Engineer: K42 stands out on this target, a lysine on a helix with two aromatic residues of the binder, W33 and F52, resting against it. What are we looking at?

Analyst: The target is a PepSY domain-containing protein from Algoriphagus, and the binder is a nanobody. The structures and rankings we discuss are all model predictions, with no experiment behind them, so whether any of these designs really binds is unknown.

Target sequence: MLATGIAVTAPVVASTVKPAIEISQQEEKTQIKPDELPVPVKQRIAGDETVVNMPIAEAWQIKKEDGTYHYKVGFDNGTADKFWKTYDAEGNEIKE

Starting binder sequence: EVQLVESGGGLVQAGGSLRLSCVASGITLDDGWRAWYRQPPGNERDWVATIFGPIIVYADSVKGRFTVSRDNAKNTLYLQMNSLEPEDTATYYCWDISNLIWGQGTLVTVSS

Predicted complex (target, then binder):
Amino acid sequence: MLATGIAVTAPVVASTVKPAIEISQQEEKTQIKPDELPVPVKQRIAGDETVVNMPIAEAWQIKKEDGTYHYKVGFDNGTADKFWKTYDAEGNEIKE
Amino acid sequence: EVQLVESGGGLVQAGGSLRLSCVASGITLDDGWRAWYRQPPGNERDWVATIFGPIIVYADSVKGRFTVSRDNAKNTLYLQMNSLEPEDTATYYCWDISNLIWGQGTLVTVSS
């Protein structure tokens, strides 16, 4: 890519159209510390008996294409796969 | 360096009480998201309680007997254990959920 920068002048519209459709379903994922979760999400997790007994192993902020954020939290259930839940910024669980 | 150090474990008779401490360094306790776990001899780690801000949640097996509190001036989380039973015998761990840090544990032995 860098070495032959000639493709720069190619019809960029065609290459953008198809990736844009797939990108509209793509999400920006950023790993965060659990402390960075919104307070409503933390409250939901602390009050959720199904996960409160599992340590949190990972937390992720996901920026959706419509500009909203989802938060994906991985709970250590003793396996490598972990138990995952997703929340919106208001602490509502999102079923995927 | 972030560290959690548990203390206050020991041998106690059934029906007795102990208070465990978890002192944090390298982080501020304030509204820290923390939990107490315990590992009975030969068993997996079991959840005991979680604290986050005003929210405190307990495992059913300890409700009414154990109380979590904190002293922000001492950067310390406490677990007050009352009406202890032999089944409470375990190594007790402090877990800082916010930073994913475990303490080293403190052993509690409850004799009948």

Analyst: In the starting model, W33 in CDR1 covers P34, L37, K42, I45 and I56 of the target. CDR2 lies along the helix near K42 and Q43, while CDR3 reaches P34, D35, P55 and I56. Framework residues Y37 and W47 touch the loop from V52 to P55.

Engineer: Start in CDR3. I97 sits against P34 and I56 of the target. What does I97→N do?

Analyst: It ranks far better than the start and becomes the running best. The N97 side chain makes an H-bond to the backbone of I56 and still touches I56, though the contact with P34 goes. Nearby, the binder's Y37 gains an H-bond to the backbone of N53. A likely reason is polarity: asparagine can pair with exposed backbone, and isoleucine's side chain cannot.

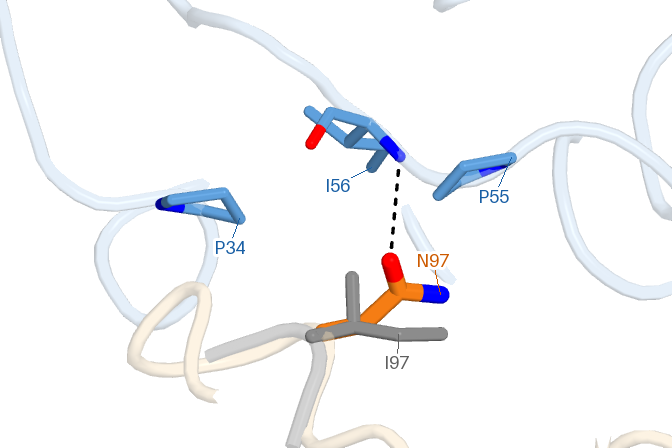
I97→N beside target residues P34, P55 and I56, with the old side chain gray, the new one orange and the target blue. Here and below, any dashes link polar atoms that lie close in one sampled model; only those that persist from model to model count as bonds in the text.

Engineer: Next is G53 in CDR2, which has no lasting contact with the target. The swap is G53→L.

Analyst: This mutant ranks better, so L53 is carried forward. The contacts don't explain it, because L53 has no lasting hold on the target either. Leucine is less flexible than glycine and may steady the loop, but that is only a guess.

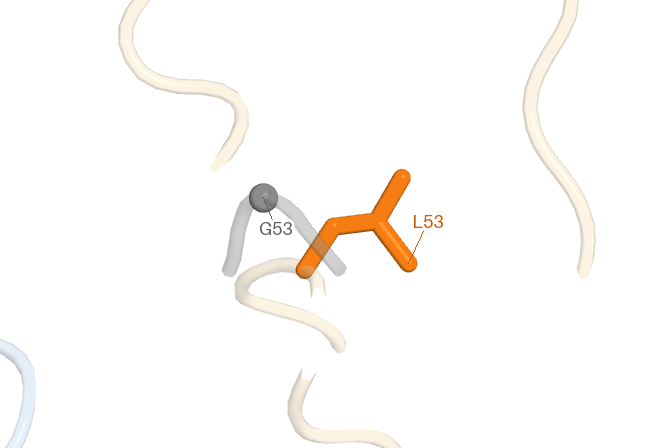
G53→L in CDR2, where no target residue is close enough to be drawn.

Engineer: Back to W33 in CDR1, which now touches L37, K42, I45 and I56. What if it shrinks, W33→M?

Analyst: That swap is predicted to weaken binding, so W33 stays. M33 keeps K42 and I45 but loses L37 and I56, and a salt bridge between the binder's D31 and the target's K42 disappears as well. The smaller side chain probably covers too little by itself.

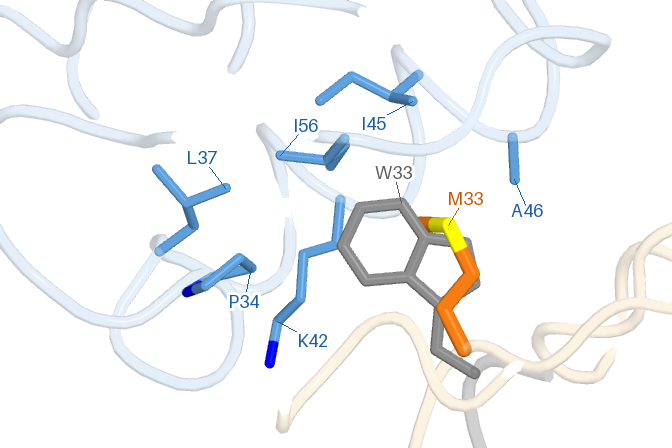
W33→M beside target residues P34, L37, K42, I45, A46 and I56.

Engineer: Now a double mutant, T50→F + N97→V. T50 is in CDR2, against V52 of the target, and N97 holds the backbone of I56.

Analyst: It ranks far worse, and the model no longer settles on a trustworthy placement, so there are no new contacts to read. Valine's side chain cannot make N97's H-bond, and phenylalanine is much larger than threonine. Either could be the trouble, and this mutant can't separate them. The running best is unchanged.

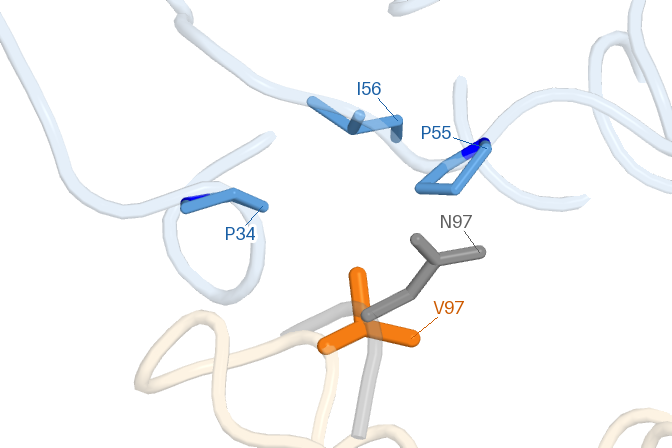
N97→V beside target residues P34, P55 and I56.

Engineer: Keep position 97 polar, then, but make it longer and charged: N97→E.

Analyst: No real change in rank, so N97 stays. The E97 side chain still makes the H-bond to the backbone of I56 and still touches that residue, which probably explains why the swap is tolerated. Around it, W33 picks up P34, while the D31 salt bridge with K42 and Y37's H-bond to the N53 backbone are lost.

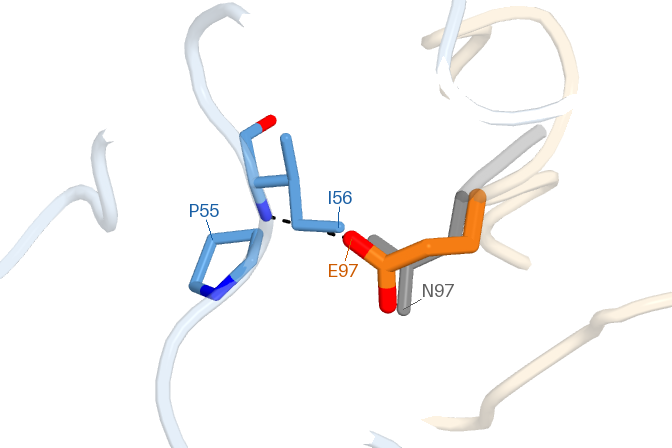
N97→E beside target residues P55 and I56.

Engineer: I55 in CDR2 lies against Q43 and A46 on the target helix. How does I55→T fare?

Analyst: The swap is predicted to be harmless, ranking about level with the running best, which keeps I55. T55 holds on to A46 and lets go of Q43, while N99 gains an H-bond with K33. Threonine is smaller than isoleucine, yet the contact with A46 seems to be enough here.

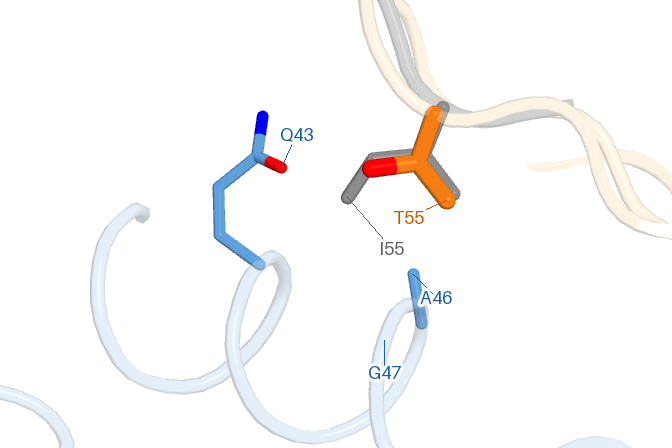
I55→T beside target residues Q43, A46 and G47.

Engineer: Then go bigger at the same place and adjust its neighbour: I55→F + V57→I. V57, also in CDR2, rests on V52.

Analyst: Again the rank hardly moves, and neither swap is kept. F55 touches Q43 and A46 and adds G47, whereas I57 only grazes A46 and V52. The wider reach at 55 may be offset by the looser fit at 57, though the pair was modelled only together.

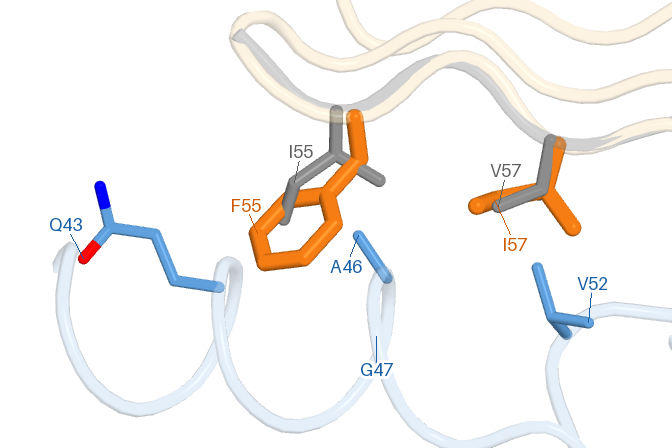
I55→F and V57→I beside target residues Q43, A46, G47 and V52.

Engineer: And a plain change of shape, I55→L?

Analyst: About the same as the running best, so I55 remains. L55 keeps A46 and loses Q43, just as T55 did. The edge of the interface near Q43 looks forgiving of side-chain shape.

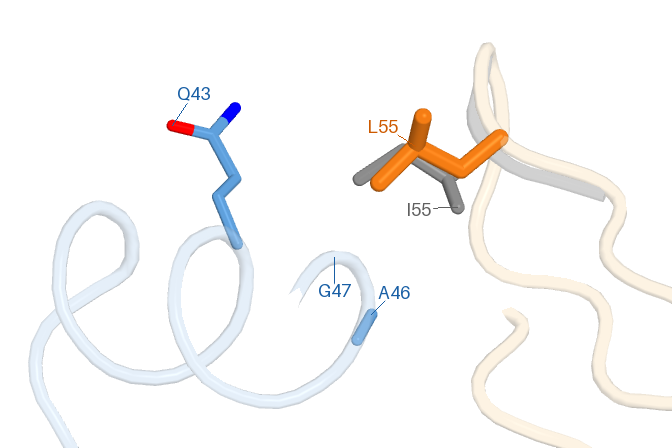
I55→L beside target residues Q43, A46 and G47.

Engineer: T50 deserves a test of its own. It sits against V52, so T50→I would make that spot more greasy.

Analyst: Far worse, and once more the model finds no placement it trusts. With only one swap in play, the loss belongs to position 50. Isoleucine is bulkier than threonine and has no hydroxyl, so size or polarity may be to blame, but without a reliable structure the contacts can't say which. T50 stays.

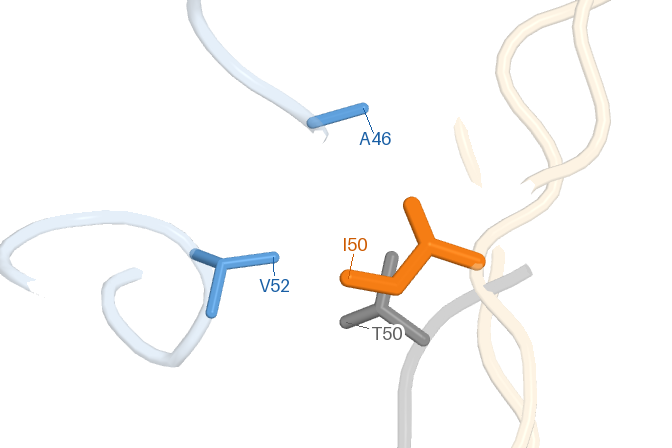
T50→I beside target residues A46 and V52.

Engineer: A triple next: W33→Y + N97→D + L100→W. L100 is in CDR3, against P34 and I56.

Analyst: This mutant is predicted to be badly harmful, and nothing from it is kept. The Y33 side chain makes an H-bond to the backbone of I56 but gives up L37, K42 and I45. D97 loses N97's link to I56 and touches P34 instead, and W100 trades P34 for A57. The D31 salt bridge with K42 goes, as does the backbone-to-backbone H-bond between S98 and D35. The likeliest reading is that one new H-bond doesn't repay so many losses, but no single swap can be blamed.

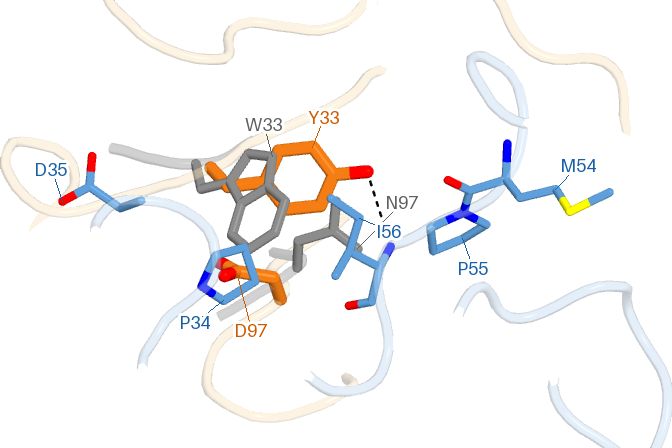
W33→Y and N97→D beside target residues P34, D35, M54, P55 and I56, with the old binder laid onto the new pose.

Engineer: Another triple: W33→M + P54→D + S98→D. P54 is in CDR2 and touches nothing on the target, while S98 in CDR3 lies against D35.

Analyst: Together these swaps rank better, and all three enter the running best. D98 keeps the backbone-to-backbone H-bond with D35 and adds a salt bridge with K42, while the one from D31 is lost. M33 sits on K42, I45 and A46, and D54 has no lasting contact. L53 now reaches Q43, and N99 bonds to K33. W33→M ranked worse alone, so its partners probably more than make up for it. The new charge pair at K42 is the obvious candidate, though P54→D was never separated from it.

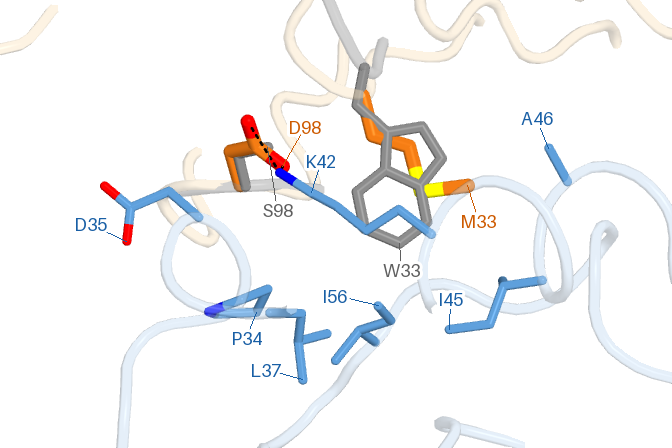
W33→M and S98→D beside target residues P34, D35, L37, K42, I45, A46 and I56.

Engineer: With that as the base, try a single aromatic at 100: L100→F.

Analyst: The modelled interaction gets weaker, and L100 stays. F100 keeps P34 and I56 and even adds A57, while L53 loses Q43. More contact at the swapped residue, yet a worse rank: the contacts don't really explain it, though the larger ring may fit less comfortably.

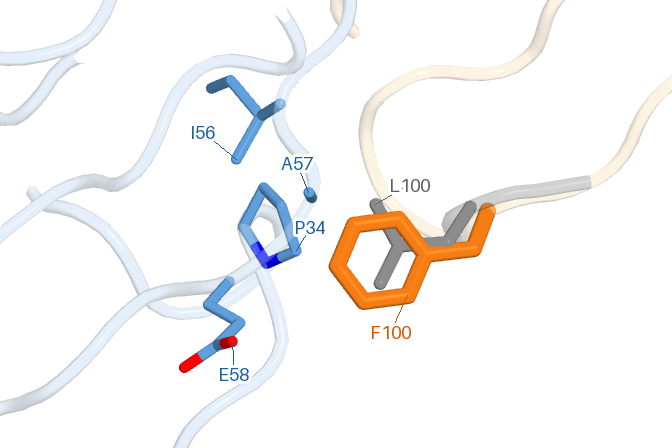
L100→F beside target residues P34, I56, A57 and E58.

Engineer: N99 in CDR3 has its H-bond with K33. What does N99→F do to that?

Analyst: It removes the H-bond, but the rank stays about where it was. F99 lies against K33 and D35 instead, so packing may stand in for the lost bond. N99 is retained.

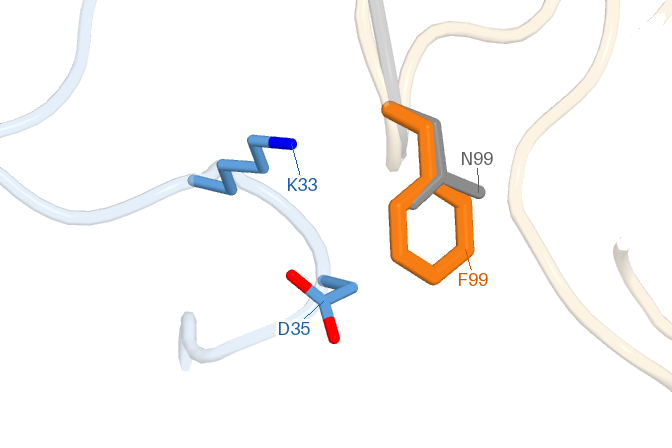
N99→F beside target residues K33 and D35.

Engineer: Now R34→L + V57→K. R34 is in CDR1 with no lasting contact, and V57 only grazes A46 at this stage.

Analyst: This pair is predicted to strengthen binding, and both swaps are carried forward. K57 settles against G47, and F52 regains A46. On the other side, M33 loses A46 and L100 loses I56. L34 touches the target no more than R34 did, so the contacts are silent on that half. The long lysine side chain may help by reaching G47, but the pair was never split.

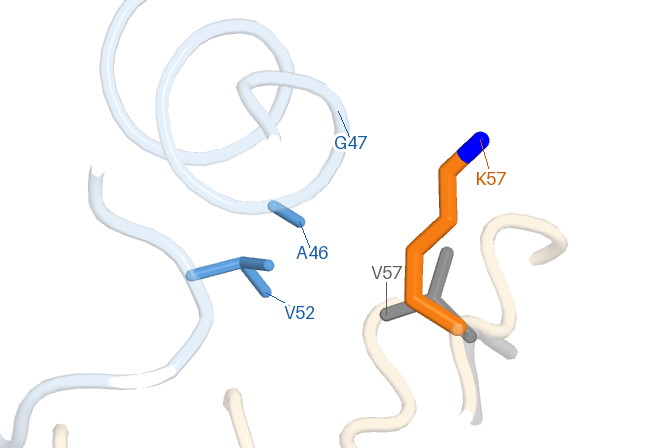
V57→K beside target residues A46, G47 and V52.

Engineer: Three at once again: T50→E + D98→R + L100→H. That puts a charge at 50 and reverses the one at 98.

Analyst: Far worse, with the binder settling in a different pose. E50 and H100 have no lasting contact. The R98 side chain makes an H-bond to the backbone of N53 and touches N53 and P55, but the links to D35 and K42 are gone. Losing the opposite charge at K42 probably hurts, although the other two swaps may share the blame. The running best stands.

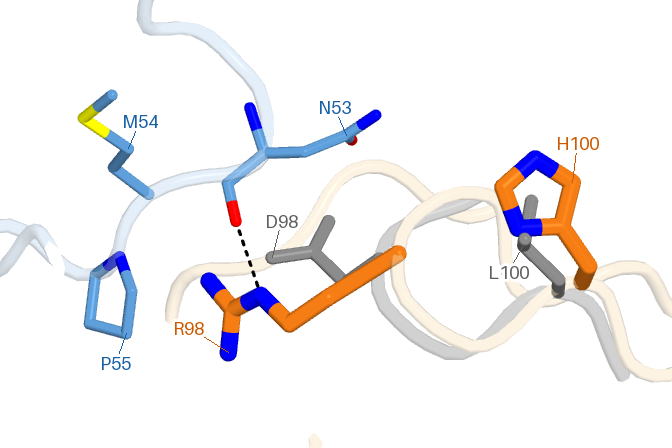
D98→R and L100→H beside target residues N53, M54 and P55, with the old binder laid onto the new pose.

Engineer: Position 99 once more, this time with N99→H.

Analyst: Little changes in the ranking, and N99 stays. H99 only brushes D35, and the H-bond with K33 is gone. That bond seems to add little to the predicted strength, since phenylalanine also did without it.

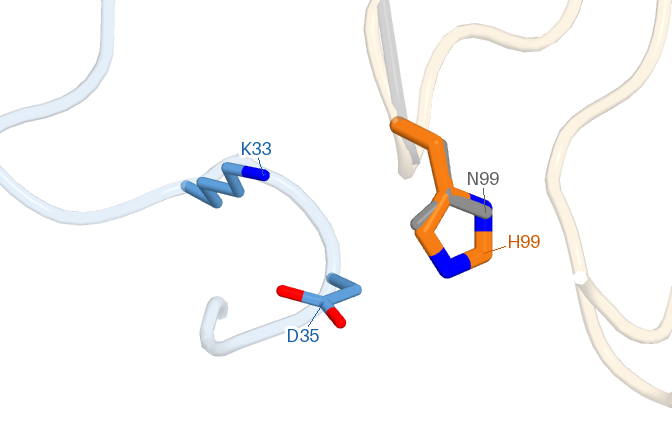
N99→H beside target residues K33 and D35.

Engineer: Then M33→Q + W95→V. M33 rests on K42 and I45, and W95 in CDR3 covers P55.

Analyst: This mutant ranks worse, so neither swap is kept. Q33 touches K42, I45, A46 and I56 only lightly, and V95 loses P55 altogether. L100 regains I56, but F52 gives up V39. Trading a large aromatic for a small side chain plausibly costs cover over P55, though the share owed to Q33 is unknown.

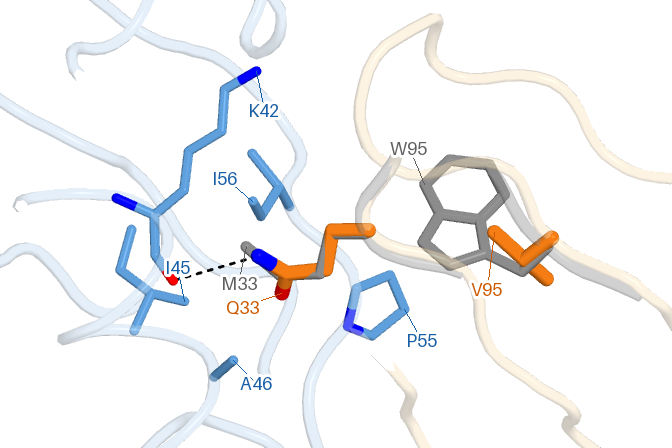
M33→Q and W95→V beside target residues K42, I45, A46, P55 and I56.

Engineer: Can D98→R be judged without company?

Analyst: Yes, and it ranks far worse. R98 still lies against D35, but the backbone H-bond there and the salt bridge with K42 are both lost, along with N99's bond to K33. Like charges repel, so an arginine near K42 is a poor match. D98 stays.

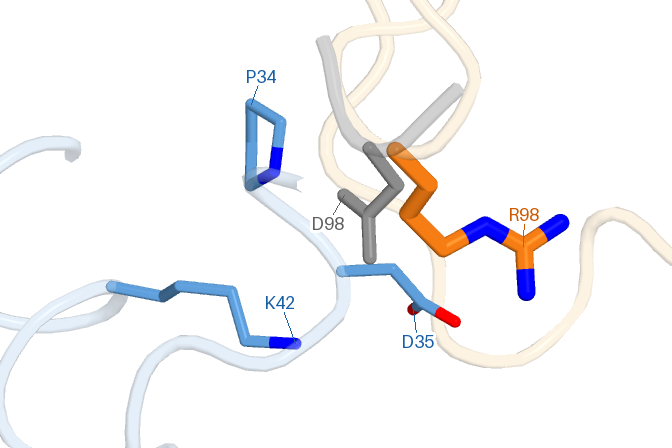
D98→R beside target residues P34, D35 and K42.

Engineer: And L100→I, a swap that keeps the size and the greasy character?

Analyst: It comes out level with the running best, which keeps L100. I100 rests on P34 just as L100 does, which fits two side chains so alike.

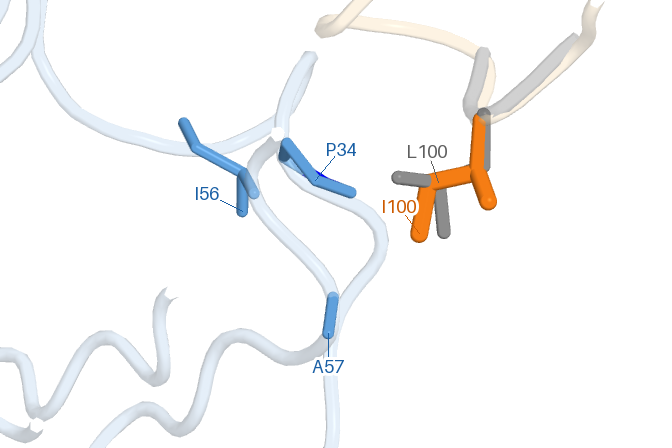
L100→I beside target residues P34, I56 and A57.

Engineer: That completes the set. Which design comes out on top?

Analyst: The one carrying W33→M, R34→L, G53→L, P54→D, V57→K, I97→N and S98→D. It is predicted to be far better than the start.

Final binder sequence: EVQLVESGGGLVQAGGSLRLSCVASGITLDDGMLAWYRQPPGNERDWVATIFLDIIKYADSVKGRFTVSRDNAKNTLYLQMNSLEPEDTATYYCWDNDNLIWGQGTLVTVSS

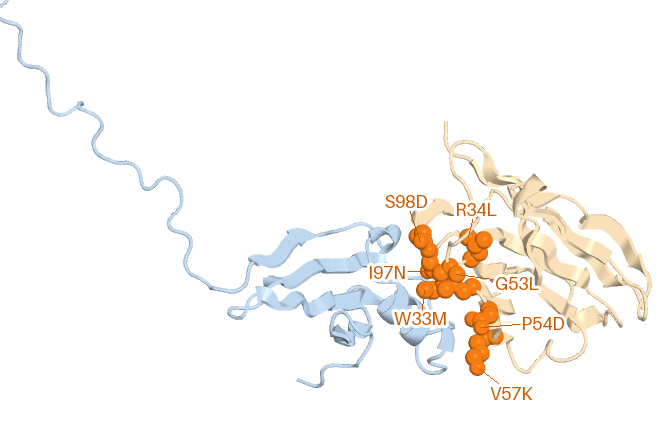
The whole final complex, with the target pale blue, the binder pale orange and the side chains that differ from the start shown as orange spheres.

Engineer: So what does this target want from a binder?

Analyst: The predictions favor a polar side chain at 97 that can H-bond to the backbone of I56. Asparagine and glutamate both do this, isoleucine ranks far lower than asparagine, and valine and aspartate appear only in losing combinations. At 98 they favor an acid facing K42. Arginine is clearly harmful there, while the gain from aspartate arrived with other swaps.

Engineer: And the spots that need care?

Analyst: Keep threonine at 50, beside V52. Isoleucine alone is far worse, and phenylalanine and glutamate appear only in failed mutants. At 100, leucine or isoleucine suits P34, and phenylalanine is a step down. W95 over P55 looks worth keeping, though it was tested only alongside M33→Q. Methionine at 33 works in the company of D54 and D98, but cost rank when it replaced tryptophan alone.

Engineer: Where is there freedom?

Analyst: Position 55, near A46, accepts isoleucine, threonine or leucine, and position 99 accepts asparagine, phenylalanine or histidine. Leucine at 53 is favored over glycine for reasons the contacts don't show. Lysine at 57 is favored too, but only as a pair with L34. Y37 and W47, which meet the loop from V52 to P55, were never varied, so the predictions give no reason to disturb them.